The target was a bacterial thioredoxin, a small protein that reduces disulfide bonds. The site lay around its active-site tryptophan, taking in the start of a helix and several neighbouring loops, and the binder was an antibody Fv. All structures and binding effects described here were computed, not measured.

Target sequence: MVIKITSVEQFDELINKNKVLVDFYADWCPPCRMIAPILEDVAKEVNNGVVIAKVDVDAHGSIAGRYNIFSIPTMILFEKGKEVRKQVGILPKDRLIAFIG

Starting antibody: VH: DVQLQESGPSLVKPSQTLSLTCSVTGDSITNDNWSWIRKFPGNRLEYMGFVTPKGVVFYNPSLKSRISITRDTSKNQYYLDLNSVTTEDTATYYCANTDNGYWGQGTLVTVSA VL: DIVLTQSPATLSVTPGNSVSLSCRASQSILFFLHWYQQKSHESPRLLIKYATELVSGIPSRFSGSGSGTDFTLSINSVETEDFGMYFCQQTFIAPGTFGGGTKLEIK

Predicted complex (target, then binder):
């Protein structure tokens, strides 16, 4: 399941308690919409210990600003509240699974 | 019909702030993304940044320390401020809605002592 | 960062001949590639969107092809009104960025 972030508090709690892949997107961004099914497929294959979430940068500009999101789509892997890796642009499913590690 | 028109000074001195206004008619600036793009004398285009329907702004990283894009939804206008200009900022500045192919006519801004 | 490399930088052609302009992306941008024409003293004009979609009102002698990293704008039987600059733009990663341009000039 891909979790849609609805508040800064939810986001902070999620990245501090989990290994989280976060997709930064916007509804007006066509390539961002192409990622959505890829993320759902990855969420089915990534079982324990990894959470898949998405952040609408138009709704949560403060979160996007915190992590210097200059471009979308952008994905960040978080572990123990810290940014571990960042990927700008779409990855196919296999590359995204490898990115999560 | 959507129309965009740039306005502002045509001459700015080095180290000053270049300030431009884009006036939009025919659509609300809250309905789409609205951009600033410039064309240098050598015909190179540079995407400077854009403002989203909810007022979030994205900047070209090469400009991020000097650029500010703001808007006034009551006037249906959005603005460019470029700080600390040099002669290398001499360009024709366009406001645009590139998703729909709408561009202003452009305004040449010369940075010169 | 996605770099769009347009070639050639300048292309000289006699009216009536056909030409192809190249845009190459530093990484796959799928079909998120658009073509603009800019004549002297005019604003850019969108010709082709999403690699192959001809914009309404653009003459059918213009066409686009390609996907991934290699894209082509073709002009069949160039007319005198076609001379000017041509730019490609990617929108695979927002904000969109432009190639360096190709100048199409009369031979």
């Amino acid at each position: 399941m891909v979790i849609k972030i609805t508040s800064v508090e939810q986001f902070d709690e999620l990245i501090n308690k989990n290994k989280v892949l976060v997709d930064f997107y916007a509804d007006w961004c066509p390539p961002c919409r192409m990622i959505a099914p890829i993320l759902e497929d990855v969420a089915k294959e990534v079982n324990n210990g990894v959470v898949i979430a998405k952040v609408d940068v138009d709704a949560h500009g403060s979160i996007a600003g915190r992590y210097n999101i200059f471009s979308i789509p952008t994905m960040i892997l978080f572990e123990k509240g810290k940014e571990v890796r960042k990927q700008v642009g779409i990855l196919p499913k296999d590359r995204l699974i490898a990115f999560i590690g | 019909d959507v129309q965009l028109q740039e306005s502002g000074p045509s001459l700015v001195k080095p180290s000053q702030t270049l300030s431009l206004t884009c006036s939009v008619t025919g659509d609300s600036i809250t309905n789409d993304n609205w951009s600033w793009i410039r064309k240098f004398p050598g015909n190179r285009l540079e995407y400077m940044g854009f403002v989203t329907p909810k007022g979030v702004v994205f900047y070209n990283p090469s400009l991020k320390s000097r650029i500010s894009i703001t808007r006034d939804t009551s006037k249906n206008q959005y603005y460019l401020d470029l700080n600390s200009v040099t002669t290398e900022d001499t360009a024709t500045y366009y406001c645009a809605n590139t998703d729909n192919g709408y561009w202003g006519q452009g305004t040449l801004v010369t940075v010169s002592a | 960062d996605i770099v769009l490399t347009q070639s050639p930088a300048t292309l000289s052609v006699t009216p009536g001949n056909s030409v192809s302009l190249s845009c190459r992306a530093s990484q796959s941008i799928l079909f998120f590639l658009h073509w603009y024409q800019q004549k002297s003293h005019e604003s850019p004009r969108l010709l082709i969107k999403y690699a192959t979609e001809l914009v309404s009102g653009i003459p059918s002698r213009f066409s686009g092809s390609g996907s991934g990293t290699d894209f082509t704008l073709s002009i069949n039987s160039v007319e005198t009104e076609d001379f000017g600059m041509y730019f490609c733009q990617q929108t695979f990663i927002a904000p969109g960025t432009f190639g360096g341009g190709t100048k199409l000039e009369i031979k």

Numbering runs sequentially along each chain. Antibody residues are marked VH or VL, and unmarked residues belong to the target. Initially, VH covered W28, V57, D58 and F70, while VL met P30, P31, M34, S71, I72 and V88 to I90. Each design was compared with the baseline, the best design up to that point.

## Design 1

VH K54R changed a CDR-H2 lysine lying against D58, and VL A94S a CDR-L3 alanine with a backbone hydrogen bond to I72. The pair was expected to reduce affinity. VH R54 added a backbone hydrogen bond to D58 and reached A59, while VL S94 kept the I72 bond. These contacts did not explain the loss.

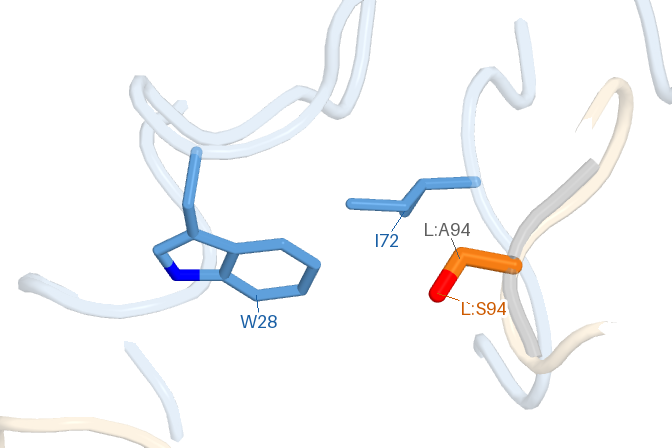
VL A94S near W28 and I72, with the old side chain gray, the new one orange and target residues blue. Dashes in these pictures mark polar contacts in a single prediction; only those that persist from model to model count as bonds in the text.

## Design 2

VH N33D in CDR-H1 and VL F92W in CDR-L3 replaced residues resting on W28 and I90, respectively. Predicted affinity fell sharply, and the complex could not be modelled reliably. A charge beside the tryptophan or a larger ring beside I90 may have been responsible.

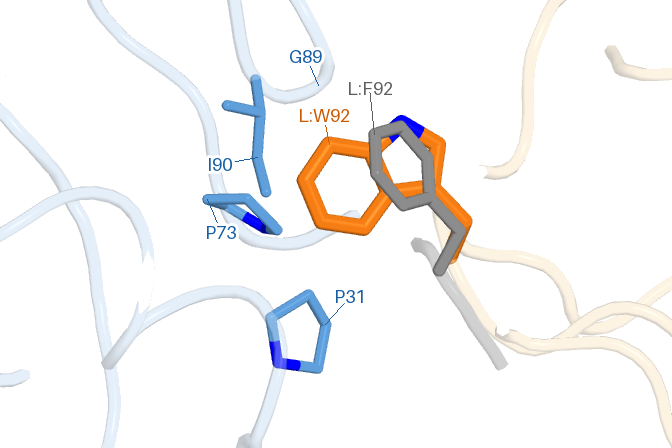
VL F92W overlaid on the baseline pose, near P31, P73, G89 and I90.

## Design 3

VH P53L replaced a proline grazing W28 and D58, and VL Y50T a CDR-L2 tyrosine grazing P30. Together they were expected to enhance affinity and became the baseline. VH L53 packed against W28, while VL T50 made no lasting contact. VL F92 also gained G89, and VL P95 gained S71. Better coverage of W28 may have helped, as may a shift of VL.

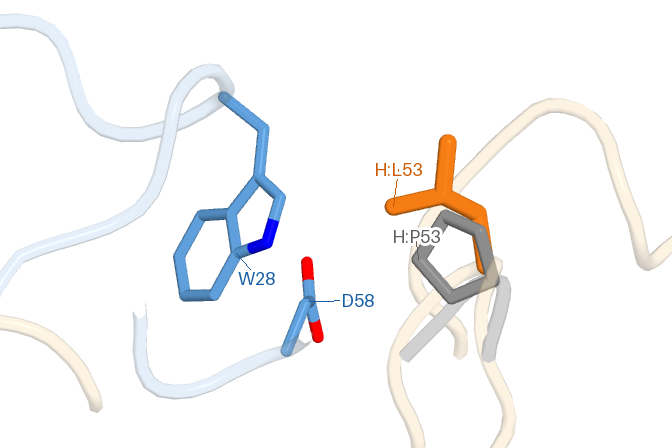
VH P53L beside W28 and D58.

## Design 4

VH V56W enlarged a residue touching D58, while VL F92L removed a ring lying on G89 and I90. A large drop in affinity was predicted, with no dependable pose. Tryptophan may have crowded the D58 loop, though the changes were not separated.

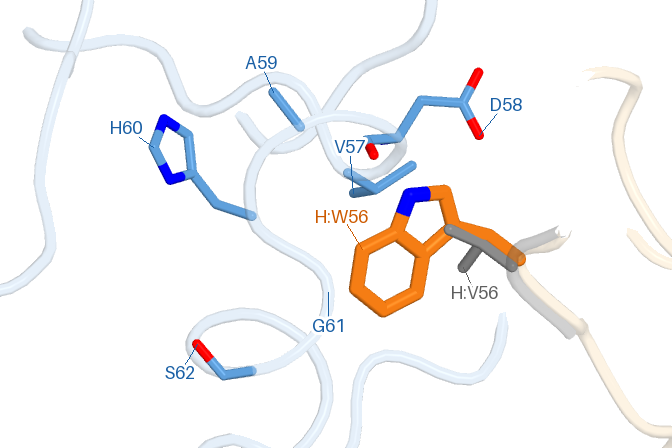
VH V56W overlaid on the baseline pose, beside target residues V57 to S62.

## Design 5

VH L53P restored proline against W28, and VH K54R again replaced the lysine on D58. This was expected to reduce affinity. The arginine made the same contacts as before, but the proline only brushed W28 and D58. Contacts from VH P61 to F70, VL F92 to G89 and VL A94 to W28 disappeared, suggesting a looser fit overall.

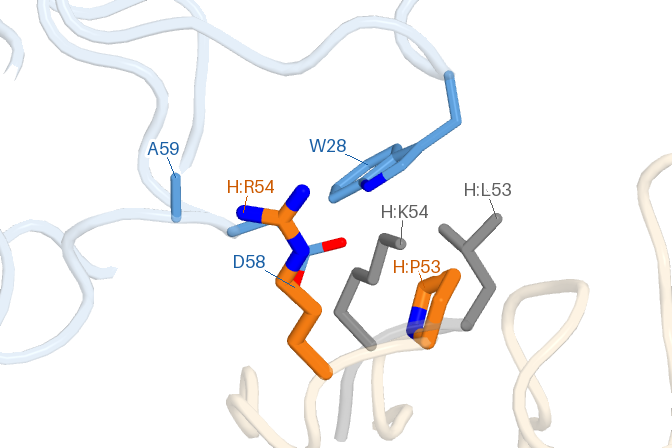
VH K54R and VH L53P near W28, D58 and A59.

## Design 6

VL F92L and VL P95M changed CDR-L3 residues contacting G89 and I90, and S71, respectively. Expected affinity was essentially unchanged, so the baseline stayed. VL L92 touched P31 and I90, while VL M95 only skimmed F70. Leucine apparently supplied enough nonpolar surface here, pointing to VH V56W as the likelier problem in design 4.

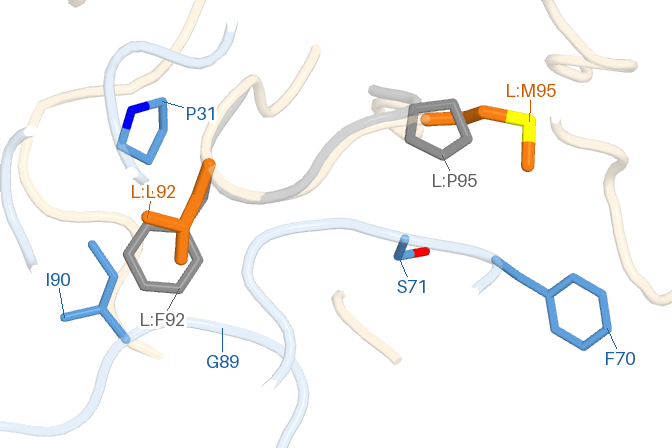
VL F92L and VL P95M among P31, F70, S71, G89 and I90.

## Design 7

VH Y59I replaced a tyrosine at the edge of F70, and VL I93Y an isoleucine on V88 and G89. The model indicated little difference in affinity, and neither was kept. VH I59 settled against F70 and VL Y93 against S71 and V88, but VL P95 lost S71. Gains and losses may have balanced.

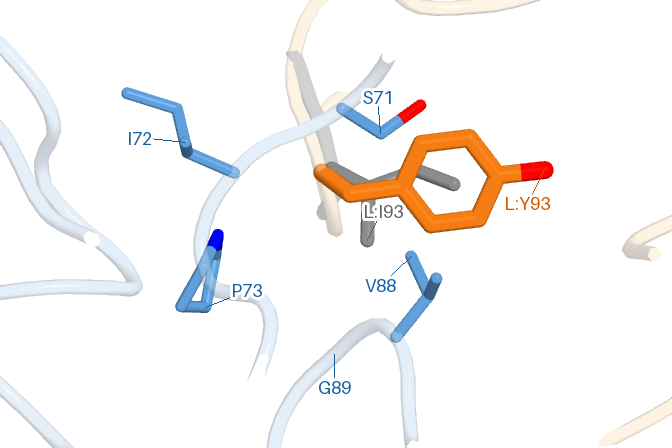
VL I93Y near S71, I72, P73, V88 and G89.

## Design 8

VH N33P and VH L53P put prolines in place of two residues contacting W28. They were expected to enhance affinity, and both were carried forward. Each proline packed against W28, and VH V56 reached G61, although VL A94 lost its W28 contact. Proline offers a compact nonpolar ring and restrains the backbone, which plausibly suited the tryptophan's flat face.

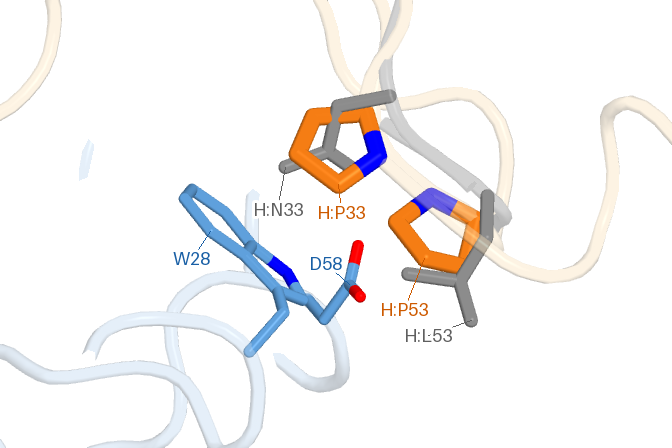
VH L53P and VH N33P beside W28 and D58.

## Design 9

VL A94S changed the alanine bonded to the I72 backbone, and VL P95M the proline against S71. Predicted affinity rose, making this the baseline. VL S94 retained the backbone bond, added hydrogen bonds to S71 and the I72 backbone, and touched W28. VL M95 formed a backbone hydrogen bond to S71.

Serine supplies a hydroxyl, and replacing proline frees a backbone NH. Neither change had brought a predicted gain with earlier partners, so the network probably depended on their combination or on the newer baseline.

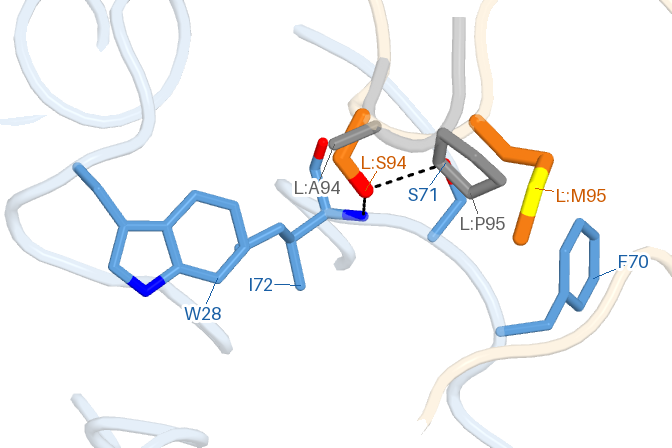
VL A94S and VL P95M near W28, F70, S71 and I72.

## Design 10

VL F32M replaced a CDR-L1 ring spanning P30, P31, M34 and I90, and VL F92D the ring on G89 and I90. The combination was expected to reduce affinity greatly. VL M32 retained only P31 and M34. VL D92 kept its neighbours and hydrogen-bonded to the I90 backbone, which probably could not offset lost aromatic packing and a charge on a nonpolar patch.

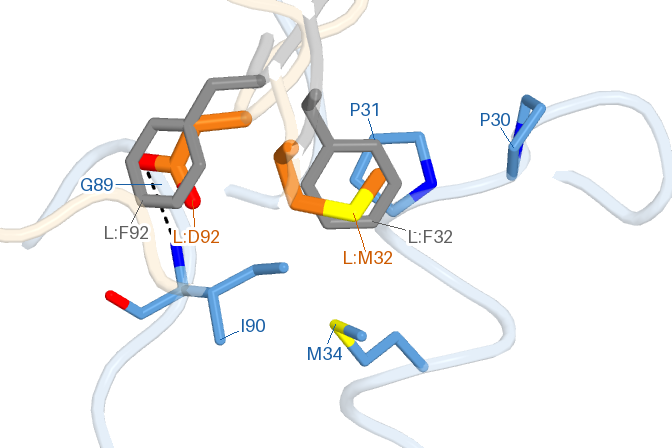
VL F32M and VL F92D against P30, P31, M34, G89 and I90.

## Design 11

VH P33V changed a proline on W28, while VL F32I changed the ring bridging P30, P31, M34 and I90. Much weaker binding was predicted. Valine still met W28, but isoleucine hardly reached P31 and M34. Hydrogen bonds from VH K54 to D58 and from VL S94 and VL M95 to S71 were lost. Hydrophobicity alone apparently could not replace the original shapes.

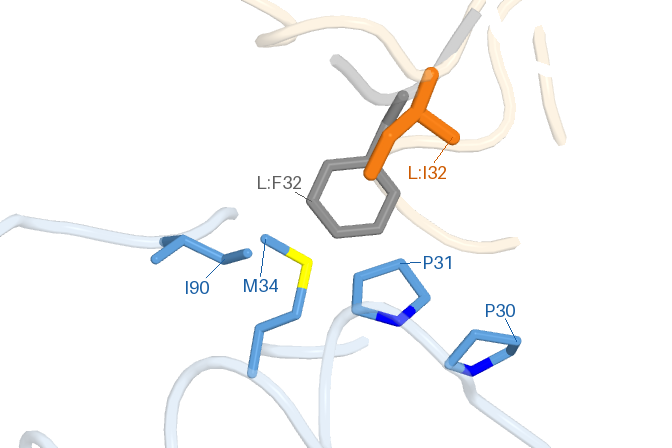
VL F32I facing P30, P31, M34 and I90.

## Design 12

VH P33Y replaced the same proline on W28, and VH K54R the lysine packed against and backbone-bonded to D58. Expected affinity dropped steeply. Both kept their contacts, with arginine adding A59, but VL F32 lost I90, and VL S94 and VL M95 each lost a hydrogen bond to S71. The extra bulk may have displaced VL.

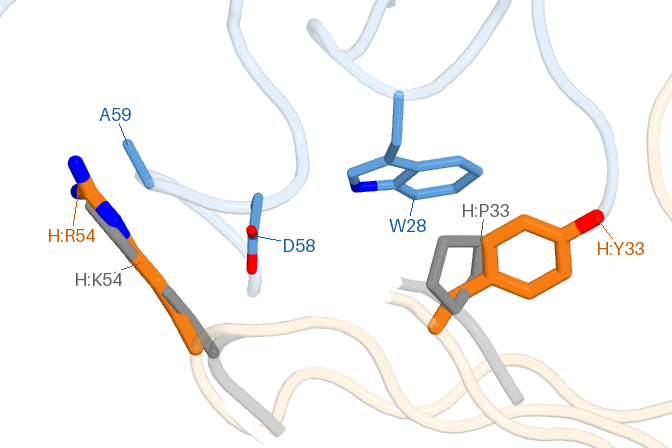
VH K54R and VH P33Y near W28, D58 and A59.

## Design 13

VH P33I altered the contact with W28, and VH F58W enlarged a CDR-H2 ring nestled against V57, I69 and F70. These were expected to reduce affinity substantially, and no trustworthy pose emerged. Crowding at either position was possible, but there were no contacts to confirm it.

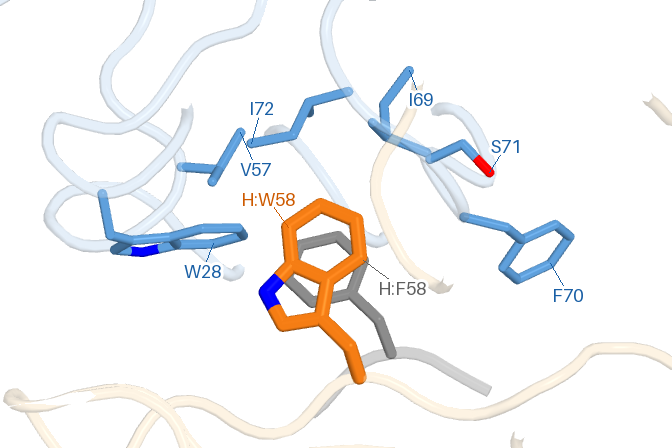
VH F58W with W28, V57 and I69 to I72.

## Design 14

VH P33N restored asparagine against W28, while VH V56R replaced the valine on D58 and G61. The predicted loss of affinity was large. Asparagine still touched W28, but arginine met only G61 and formed no salt bridge with D58. VH P53 lost W28, VH K54 its D58 bond and VL F32 its I90 contact, suggesting that the fit depended on compact nonpolar residues here.

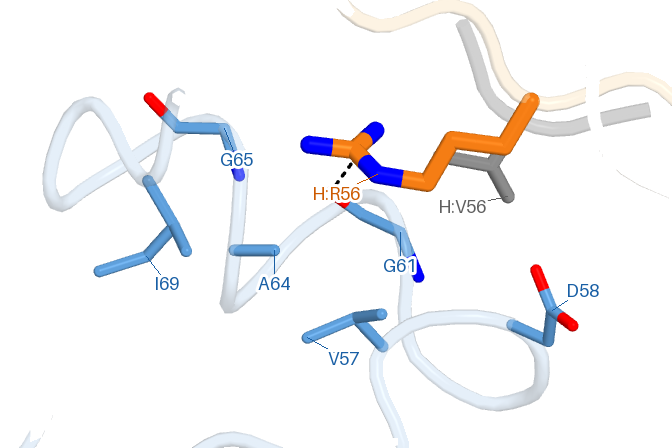
VH V56R near V57, D58, G61 and I69.

## Design 15

VL F92L changed the ring on G89 and I90, and VL I93N the isoleucine on S71 and V88. The pair was expected to reduce affinity severely. Both kept their neighbours and asparagine hydrogen-bonded to S71, but VL F32 lost P30 and P31. Since leucine had been tolerated in design 6, a polar residue against V88 was the likelier cause, though the baseline differed.

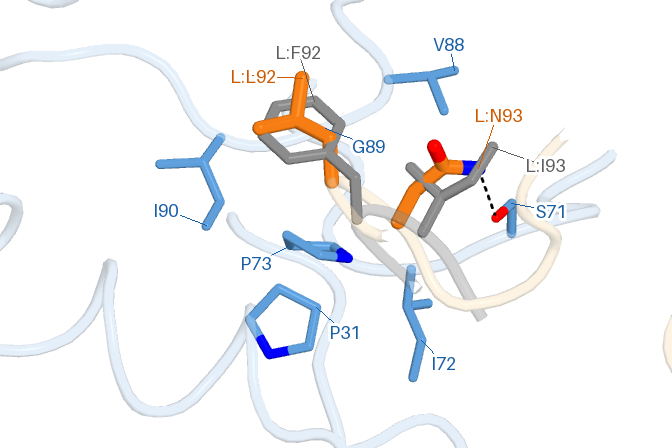
VL I93N and VL F92L near P31, S71, V88, G89 and I90.

## What the predictions favored

Design 9 was the best overall, with a confidently modelled interface and far higher expected affinity than the start. It carried VH N33P, VL Y50T, VL A94S and VL P95M.

Final antibody: VH: DVQLQESGPSLVKPSQTLSLTCSVTGDSITNDPWSWIRKFPGNRLEYMGFVTPKGVVFYNPSLKSRISITRDTSKNQYYLDLNSVTTEDTATYYCANTDNGYWGQGTLVTVSA VL: DIVLTQSPATLSVTPGNSVSLSCRASQSILFFLHWYQQKSHESPRLLIKTATELVSGIPSRFSGSGSGTDFTLSINSVETEDFGMYFCQQTFISMGTFGGGTKLEIK

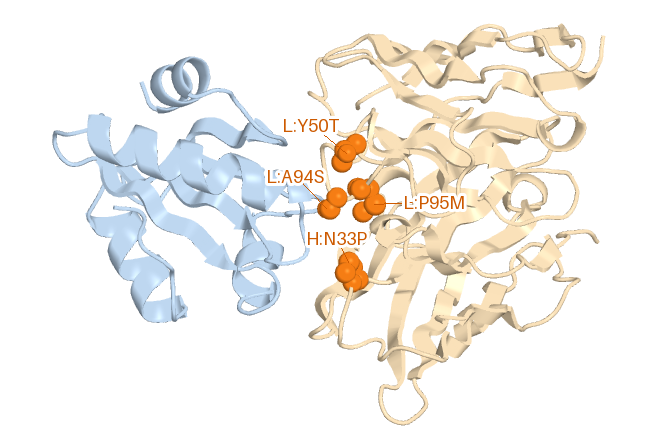
The final complex, with the target pale blue, the antibody pale orange and side chains differing from the start as orange spheres.

The predictions favored surrounding W28 with rings, from VH P33, VH F50 and VH P53. D58 was held by hydrogen bonds from VH T52 and the VH K54 backbone, with the small VH V56 alongside. VH F58 covered V57, I69 and F70.

On the other side, they favored phenylalanine at VL 32 across P30, P31, M34 and I90, and hydrophobic residues at VL 92 and 93 against V88 to I90. The polar groups of S71 and I72 were best matched by VL S94 and the backbone of VL M95.

Designs fared worse in the predictions when they replaced VH P33 or VL F32, enlarged VH 56 or 58, used arginine at VH 54, or put polar residues at VL 92 or 93. Every change was tested in a pair, so these preferences remained inferences. A new hydrogen bond was a poor guide to expected affinity when nearby packing was lost.